# Shaping a minibinder against a Capnocytophaga KTSC domain-containing protein

The surface this binder covers is a stretch of strands and loops, with nonpolar side chains lying beside a cluster of aspartates. It belongs to a KTSC domain-containing protein from Capnocytophaga, and the binder is a helical miniprotein of 90 residues. Nothing here is measured by experiment: the structures and binding effects are all computational predictions.

Target sequence: MNIKEINPNTVVVTTSYVTQNQHPIVSVFYDEDGDLQVFSQEGADMEKVQLITFQQILTIDPSLLTIGNLNKGEQFYRDSPKEQWRKK

Starting binder: PPGLTPEERERHRRELSDAAFEAMMRLKAEFERDVEANGGEEARARLREEYMPRAREAFRRLAREHPLVDEEYTAVLGRALIRAMGEAMQ

Backbone model:
């Protein structure tokens, strides 16, 4: 699936590090259940879990669109927002 | 559900997520106390197997108590919190 085809209203898992602290997104995981998970360097943190829409994620960081194709079970990461996405 | 304004939908979603988050944090704290009381790391895997079904049931109860939350949000939230609980109890 191309990331550009994801419905803007799709519910996305992230953390308040991304939504409130404006920490950059460095990890994007499309898991086996079809959930999209996006995280800053802090990663998944149970105490900070937040659910927002894909449209809201793209407002925060439109560079996620440069990932291109994204299949279930695939994870993309980068060391910083200035780096290209790498498949894990 | 039909008839909700965007503001009402967001409120109901937040009510479920806040209640679910509180319930999961309470179970995690209880789990960690039980781990410490029952041999620490040696008991951890066994206690995880006992606590994970409780976490799933707690979320199912909360989902039933919040019927105005849309099915997609409830399902994504439940999977996210249960994944997080499983990782926290590793």
């Amino acid at each position: 699936m191309n990331i550009k085809e994801i419905n803007p209203n799709t519910v996305v898992v992230t953390t308040s590090y991304v939504t409130q602290n404006q920490h950059p997104i460095v990890s994007v995981f499309y898991d086996e259940d079809g959930d999209l998970q996006v995280f800053s360097q802090e990663g998944a943190d149970m105490e900070k879990v937040q659910l927002i829409t894909f449209q809201q994620i793209l407002t925060i960081d439109p560079s996620l669109l440069t990932i291109g194709n994204l299949n279930k079970g695939e994870q993309f990461y980068r060391d910083s927002p200035k780096e290209q996405w790498r498949k894990k | 559900p039909p008839g909700l304004t965007p503001e009402e939908r967001e409120r109901h979603r937040r009510e479920l997520s806040d209640a679910a988050f509180e319930a999961m944090m309470r179970l995690k704290a209880e789990f960690e106390r039980d781990v410490e009381a029952n041999g620490g790391e040696e008991a951890r895997a066994r206690l995880r197997e006992e606590y994970m079904p409780r976490a799933r049931e707690a979320f199912r109860r909360l989902a039933r108590e919040h019927p105005l939350v849309d099915e997609e949000y409830t399902a994504v939230l439940g999977r996210a919190l249960i994944r997080a609980m499983g990782e926290a109890m590793q």

Each trial mutates the parent, meaning the best design so far. At the outset, the binder meets the target through helices 1 and 3.

## Trial 1

Would swapping the parent for the M25F/E72R/A84K variant improve our binder?

No, a large setback is predicted. In the parent, Met25 and Ala84 lie against the target's Met46, and Glu72 against its Val11. The variant cannot be placed reliably. A long, charged lysine may be awkward beside Met46, but any of the mutations could be responsible.

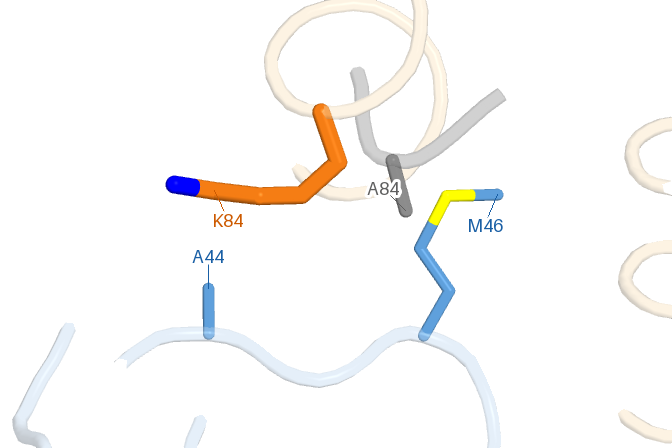
A84K near the target's Ala44 and Met46, with the old side chain gray, the new one orange and target residues blue. In every panel, a dashed line is a polar contact in that particular model; a bond that most other predictions lack is treated as absent in the text.

## Trial 2

If we introduce K28W/R83Y, should we expect the binder to improve?

No, expect a steep decline. The parent's Lys28 rests on the target's Met46, while Arg83 forms salt bridges with its Asp31, Asp33 and Asp35. No trustworthy complex emerges. Both mutations remove positive charge, a plausible cost against this acidic surface.

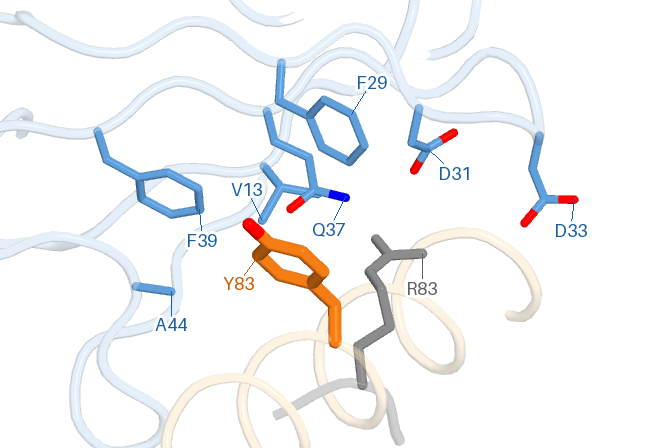
R83Y with target residues including Asp31, Asp33 and Phe39.

## Trial 3

If L77V/R79S is made, would binding suffer?

Yes, predicted binding suffers badly. The parent's Leu77 meets the target's Leu51, and Arg79 lies along its Asp33 and pairs with Asp35. The variant's placement is uncertain, but shortening both side chains may sacrifice packing and charge pairing together.

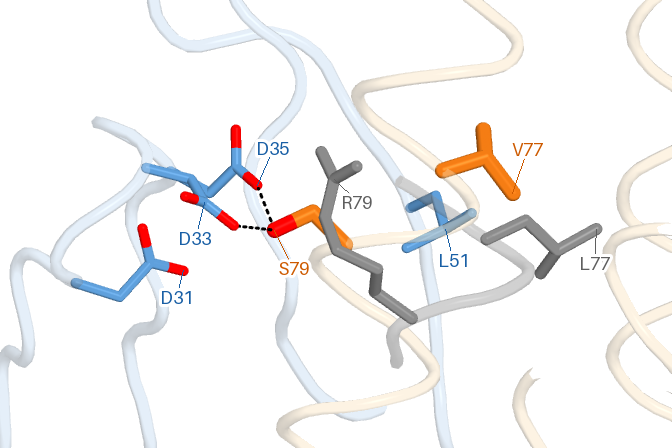
L77V and R79S with the target's Asp31, Asp33, Asp35 and Leu51.

## Trial 4

Would E72R/L77M/R79N serve us better than the parent?

No, it is predicted to be far worse. These helix 3 positions normally touch the target's Val11, Leu51 and aspartates, and the variant has no dependable bound arrangement. Methionine stays nonpolar but changes shape, while asparagine cannot form Arg79's salt bridge.

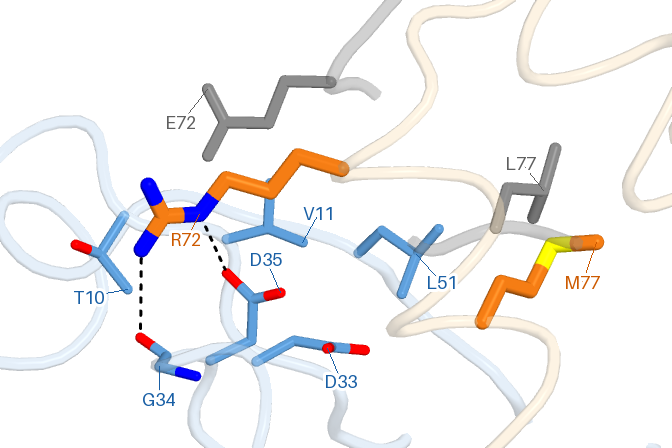
E72R and L77M with target residues including Val11, Asp35 and Leu51.

## Trial 5

With M25R/A55G, should we expect an improvement?

No, expect no meaningful change. Met25 in helix 1 lies against the target's Met46 and Glu47, whereas Arg25 makes no lasting contact. Position 55 in helix 2 has none before or after. Met25's contacts therefore seem dispensable, and the parent stays.

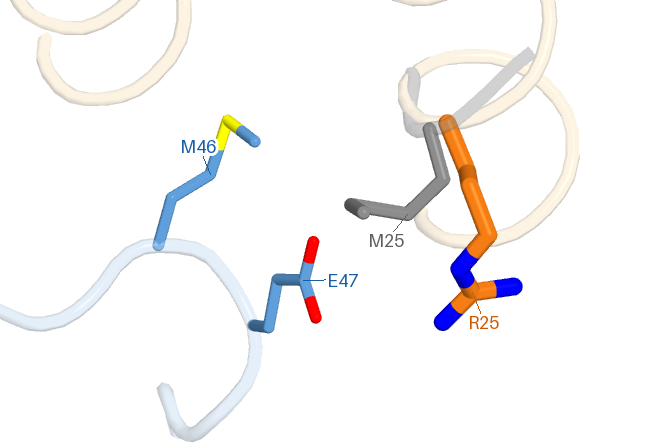
M25R beside the target's Met46 and Glu47.

## Trial 6

Would M25A/V76L harm binding?

Yes, severely, by prediction. The parent's Val76 sits against the target's Val11 and Leu51, and the variant cannot be positioned with confidence. Since Met25's contacts seem dispensable, the bulkier Leu76 is the likelier cause, though it is not tested alone.

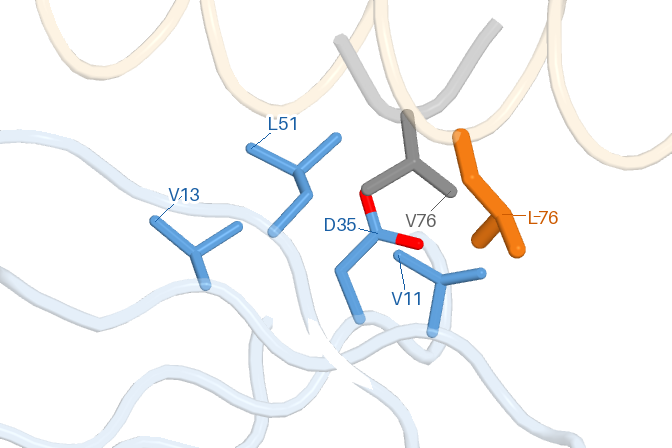
V76L among the target's Val11, Val13, Asp35 and Leu51.

## Trial 7

Would trading the parent for F21S/M25R be an improvement?

Yes, an improvement is predicted. Phe21 lies against the target's Glu47, but Ser21 does not reach it. Arg25 touches Glu47 without Met25's contact to Met46. Removing the ring may let arginine settle beside the acidic residue, although no salt bridge appears. F21S/M25R becomes the parent.

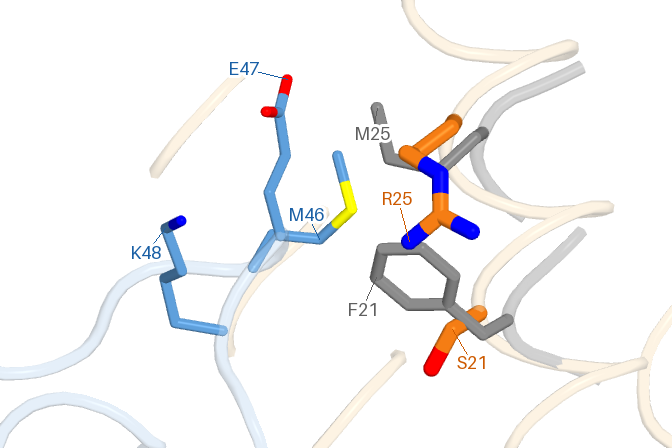
F21S and M25R beside the target's Met46, Glu47 and Lys48.

## Trial 8

If we introduce E72D/L77F/R83K, should the binder improve?

No, expect a sharp decline. The parent uses these positions to touch the target's Val11, Leu51 and aspartate cluster, and the variant yields no reliable complex. Every mutation preserves charge or nonpolar character, suggesting that reach and shape matter too. Lysine, for example, lacks arginine's broad hydrogen-bonding tip.

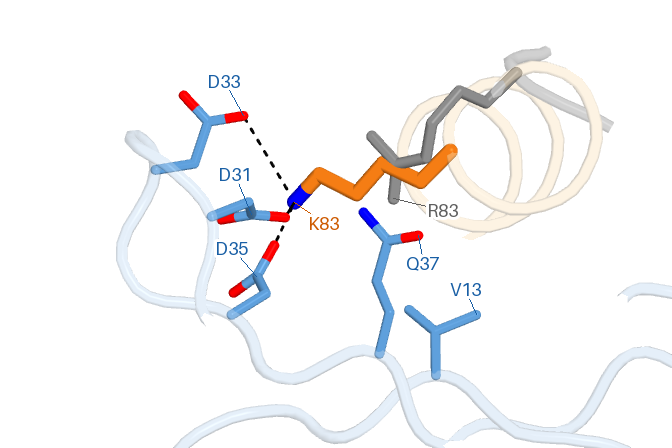
R83K with target residues including Asp31, Asp33 and Asp35.

## Trial 9

If R13L/E72M is made, would binding suffer?

Yes, a heavy loss is predicted. The binder's Arg13 only grazes the target's Val11, whereas Leu13 meets its Leu51, and Met72 loses Glu72's contact with Val11. The binder shifts, gaining helix 1 contacts that include a hydrogen bond from Ser17 to Leu51's backbone. Meanwhile its Tyr73 and Val76 leave Leu51 and its Lys28 leaves the target's Met46, apparently a poor exchange.

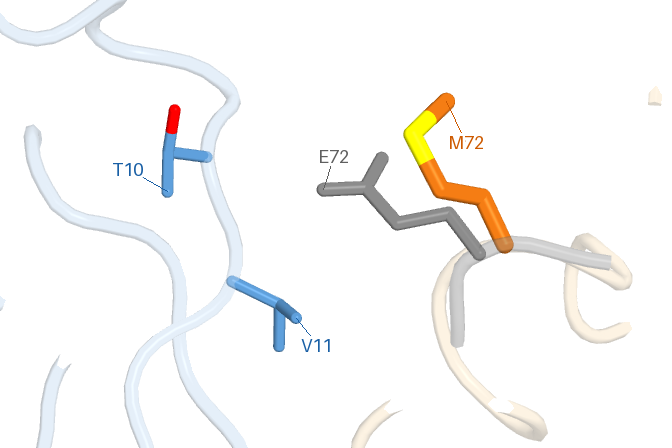
E72M near the target's Thr10 and Val11.

## Trial 10

Would replacing the parent with R13Y/R25K/R83T help?

No, the prediction is a major setback. Tyr13 loses a faint contact with the target's Val11, and Lys25 still touches its Glu47. Thr83 merely brushes the target's Gln37, leaving Arg83's salt bridges unreplaced. That loss probably outweighs a new contact between the binder's Leu81 and the target's Met46.

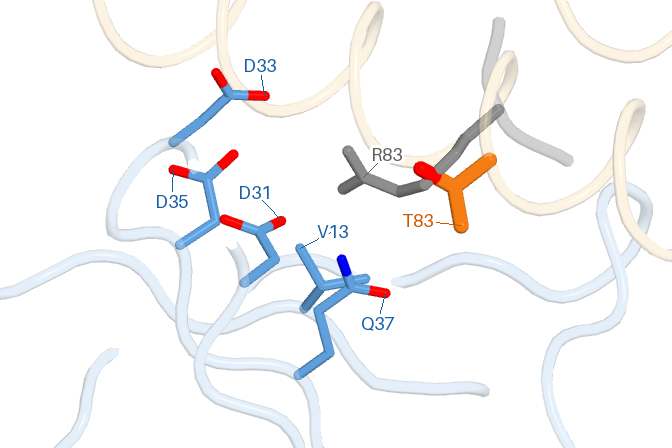
R83T with target residues including Asp31, Asp33, Asp35 and Gln37.

## Trial 11

Should we expect R25S/R79I/M85D to improve the binder?

No, expect it to fare far worse. The parent's Arg25 and Arg79 meet acidic target residues, and its Met85 lies against the target's Met46. No convincing placement is found. Removing positive charges while putting an aspartate at a nonpolar contact probably suits this surface poorly.

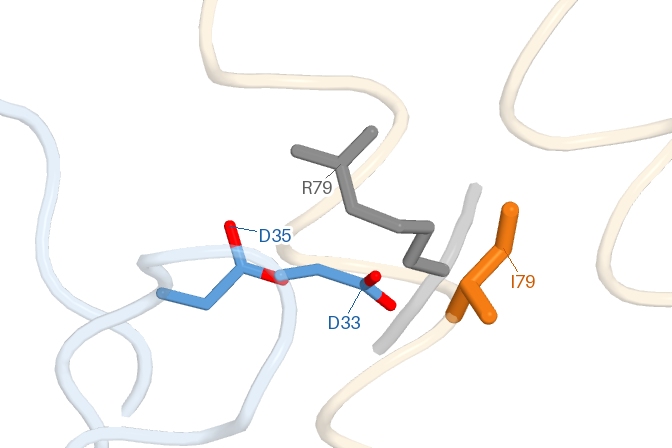
R79I beside the target's Asp33 and Asp35.

## Trial 12

Would binding suffer with R25A/V76L/A84M?

Yes, predicted binding falls steeply. Ala25 still touches the target's Glu47, Leu76 adds its Val13, and Met84 extends beyond its Met46 to Phe39, Ala44 and Val49. The binder's Ser21 also gains a hydrogen bond to Met46's backbone. However, Glu72 leaves the target's Val11, and Arg83 loses its salt bridge to Asp35. The added bulk may unseat helix 3.

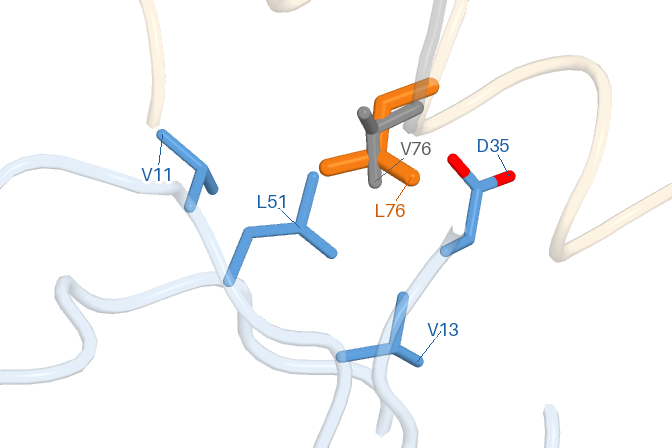
V76L with the target's Val11, Val13, Asp35 and Leu51.

## Trial 13

Would R25V/V76A be an upgrade on the parent?

No, it is a large predicted setback. Val25 keeps contact with the target's Glu47, but Ala76 only skims the Val11, Asp35 and Leu51 that Val76 rests against. Again the binder's Glu72 leaves Val11 and its Arg83 parts from Asp35. Position 76 may need roughly valine's size, although both trials also remove Arg25.

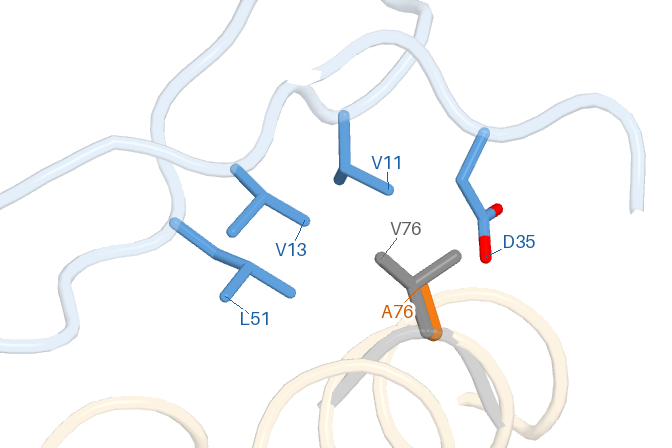
V76A among the target's Val11, Val13, Asp35 and Leu51.

## Trial 14

If we introduce L77K/R79K, should we expect a gain?

No, expect a severe decline. The variant has no credible bound position. Lys77 puts a charge where leucine meets the target's nonpolar Leu51, and Lys79 may not reproduce arginine's fit against the target's Asp33 and Asp35.

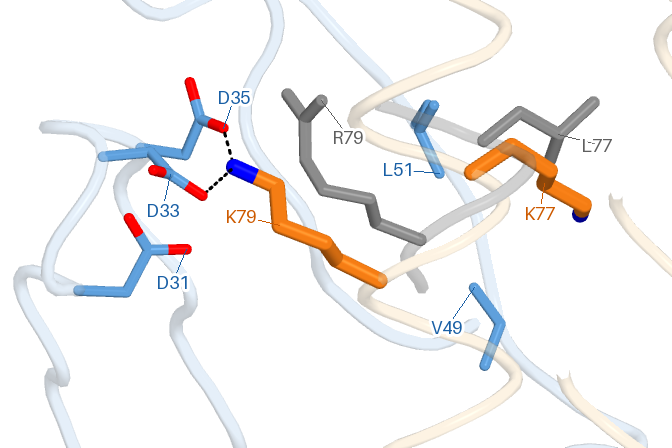
L77K and R79K with target residues including Asp33, Asp35 and Leu51.

## Trial 15

If R13Y/R25E/R83W is made, would binding weaken?

Yes, greatly, according to the prediction. Tyr13 loses touch with the target, and Glu25 brings a like charge close to the target's Glu47. Trp83 gives up the aspartate salt bridges and lies against the target's Ala44. The binder's Ser21 gains a hydrogen bond, but its Tyr73 leaves the target's Val11. Poorer charge matching is a likely explanation.

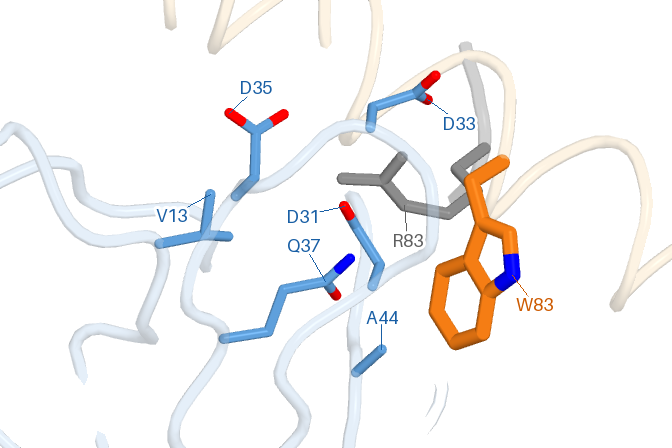
R83W with target residues including Asp31, Asp33, Asp35 and Ala44.

## Trial 16

Would switching to M24L/E72M improve on the parent?

No, a major setback is computed. Met24 in helix 1 rests on the target's Met46, which the shorter leucine scarcely reaches. Met72 only brushes the target's Asn9 and Val11, where Glu72 sits against Val11. Both contacts loosen, though this hardly explains so large a decline.

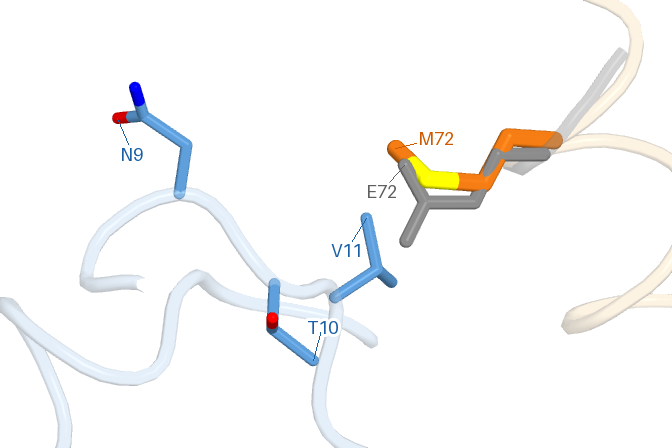
E72M near the target's Asn9, Thr10 and Val11.

## Trial 17

With R25K/E72D/R83I, should the binder improve?

No, expect a large drop. Lys25 stays against the target's Glu47, but the shorter Asp72 loses its Val11. Ile83 only grazes the target's Asp31 and Gln37 and cannot form salt bridges. As with Thr83, the binder's Leu81 gains the target's Met46, apparently too little compensation.

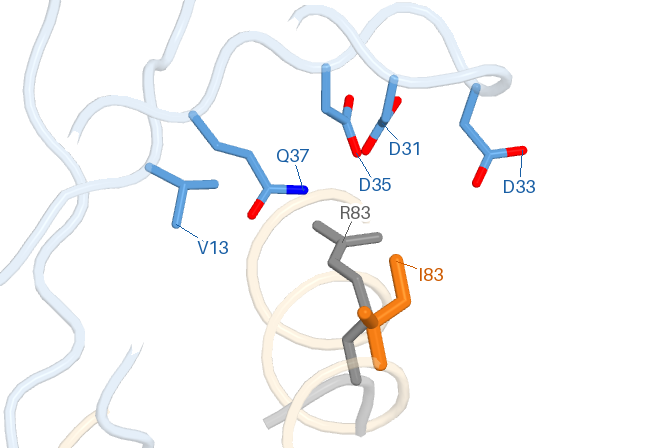
R83I with target residues including Asp31, Asp35 and Gln37.

## Trial 18

Would E72Q/L81F hurt binding?

Yes, predicted binding suffers greatly. Gln72 keeps contact with the target's Val11 and adds a hydrogen bond to its backbone, but Phe81 loses Leu81's contact with the target's Val49. The binder's Lys28 and Met85 both leave the target's Met46, with Lys28 pairing with Glu47 instead. The new polar bonds seem not to repay the lost packing.

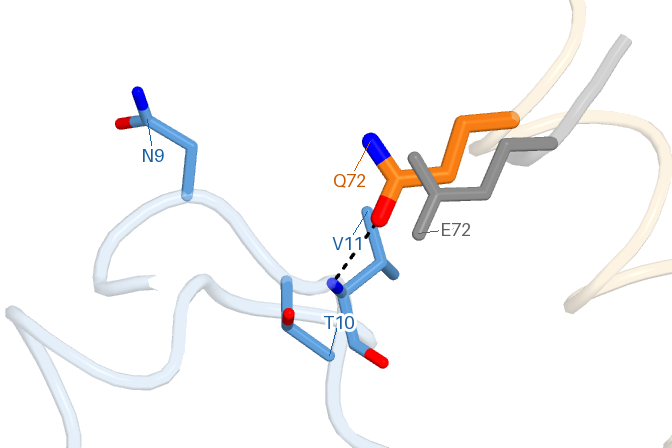
E72Q beside the target's Asn9, Thr10 and Val11.

## Trial 19

Would swapping the parent for S17T/S21L/V76T improve our binder?

Yes, an improvement is predicted. Neither serine has a lasting target contact, whereas Thr17 brushes the target's Val49 and Gln50, and Leu21 lies against its Glu47. Thr76 keeps the target's Val11 and Leu51 but no longer touches Asp35. The binder's Arg25 and Glu72 lose their contacts. Threonine's valine-like shape may preserve the fit while leucine adds packing, but no mutation can be credited alone. This variant becomes the parent.

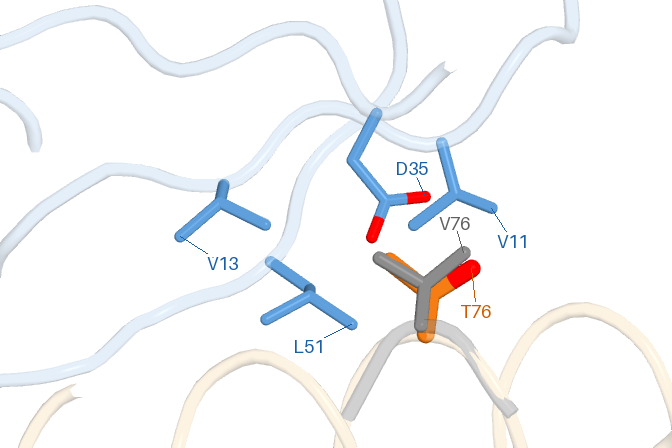
V76T among the target's Val11, Val13, Asp35 and Leu51.

## What does this target want from a binder?

The best design carries S17T/F21L/M25R/V76T relative to the start. It is predicted to be far better than the starting binder, with a confidently modelled interface.

Final binder: PPGLTPEERERHRRELTDAALEAMRRLKAEFERDVEANGGEEARARLREEYMPRAREAFRRLAREHPLVDEEYTATLGRALIRAMGEAMQ

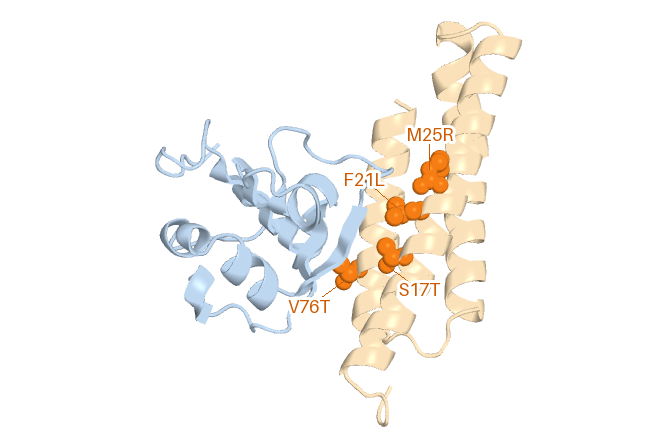
The final complex, with the target pale blue, the binder pale orange and side chains that differ from the start as orange spheres.

The predictions favor an interface carried mainly by helix 3. Its Arg79 and Arg83 pair with the target's aspartate cluster, and every variant replacing either, even with lysine, fares far worse, though always alongside other mutations.

They also favor closely fitted packing. The binder's Tyr73, Thr76 and Leu77 cover the target's Val11 and Leu51, with a small, branched side chain preferred at 76. Its Ala80 meets the target's Val13, and its Leu81 meets Val49. Around the target's Met46, the favored set is the binder's Met24, Lys28, small Ala84 and nonpolar Met85.

Helix 1 offers some freedom near the target's Glu47, where the best design has Leu21 in contact and Arg25 without a lasting one. The predictions argue against an acid at 25, a charge at 77 or 85, and extra bulk at 76, 81 or 84. Above all, they disfavor new contacts that come at the expense of the arginine salt bridges or the packing around the target's Met46 and Leu51.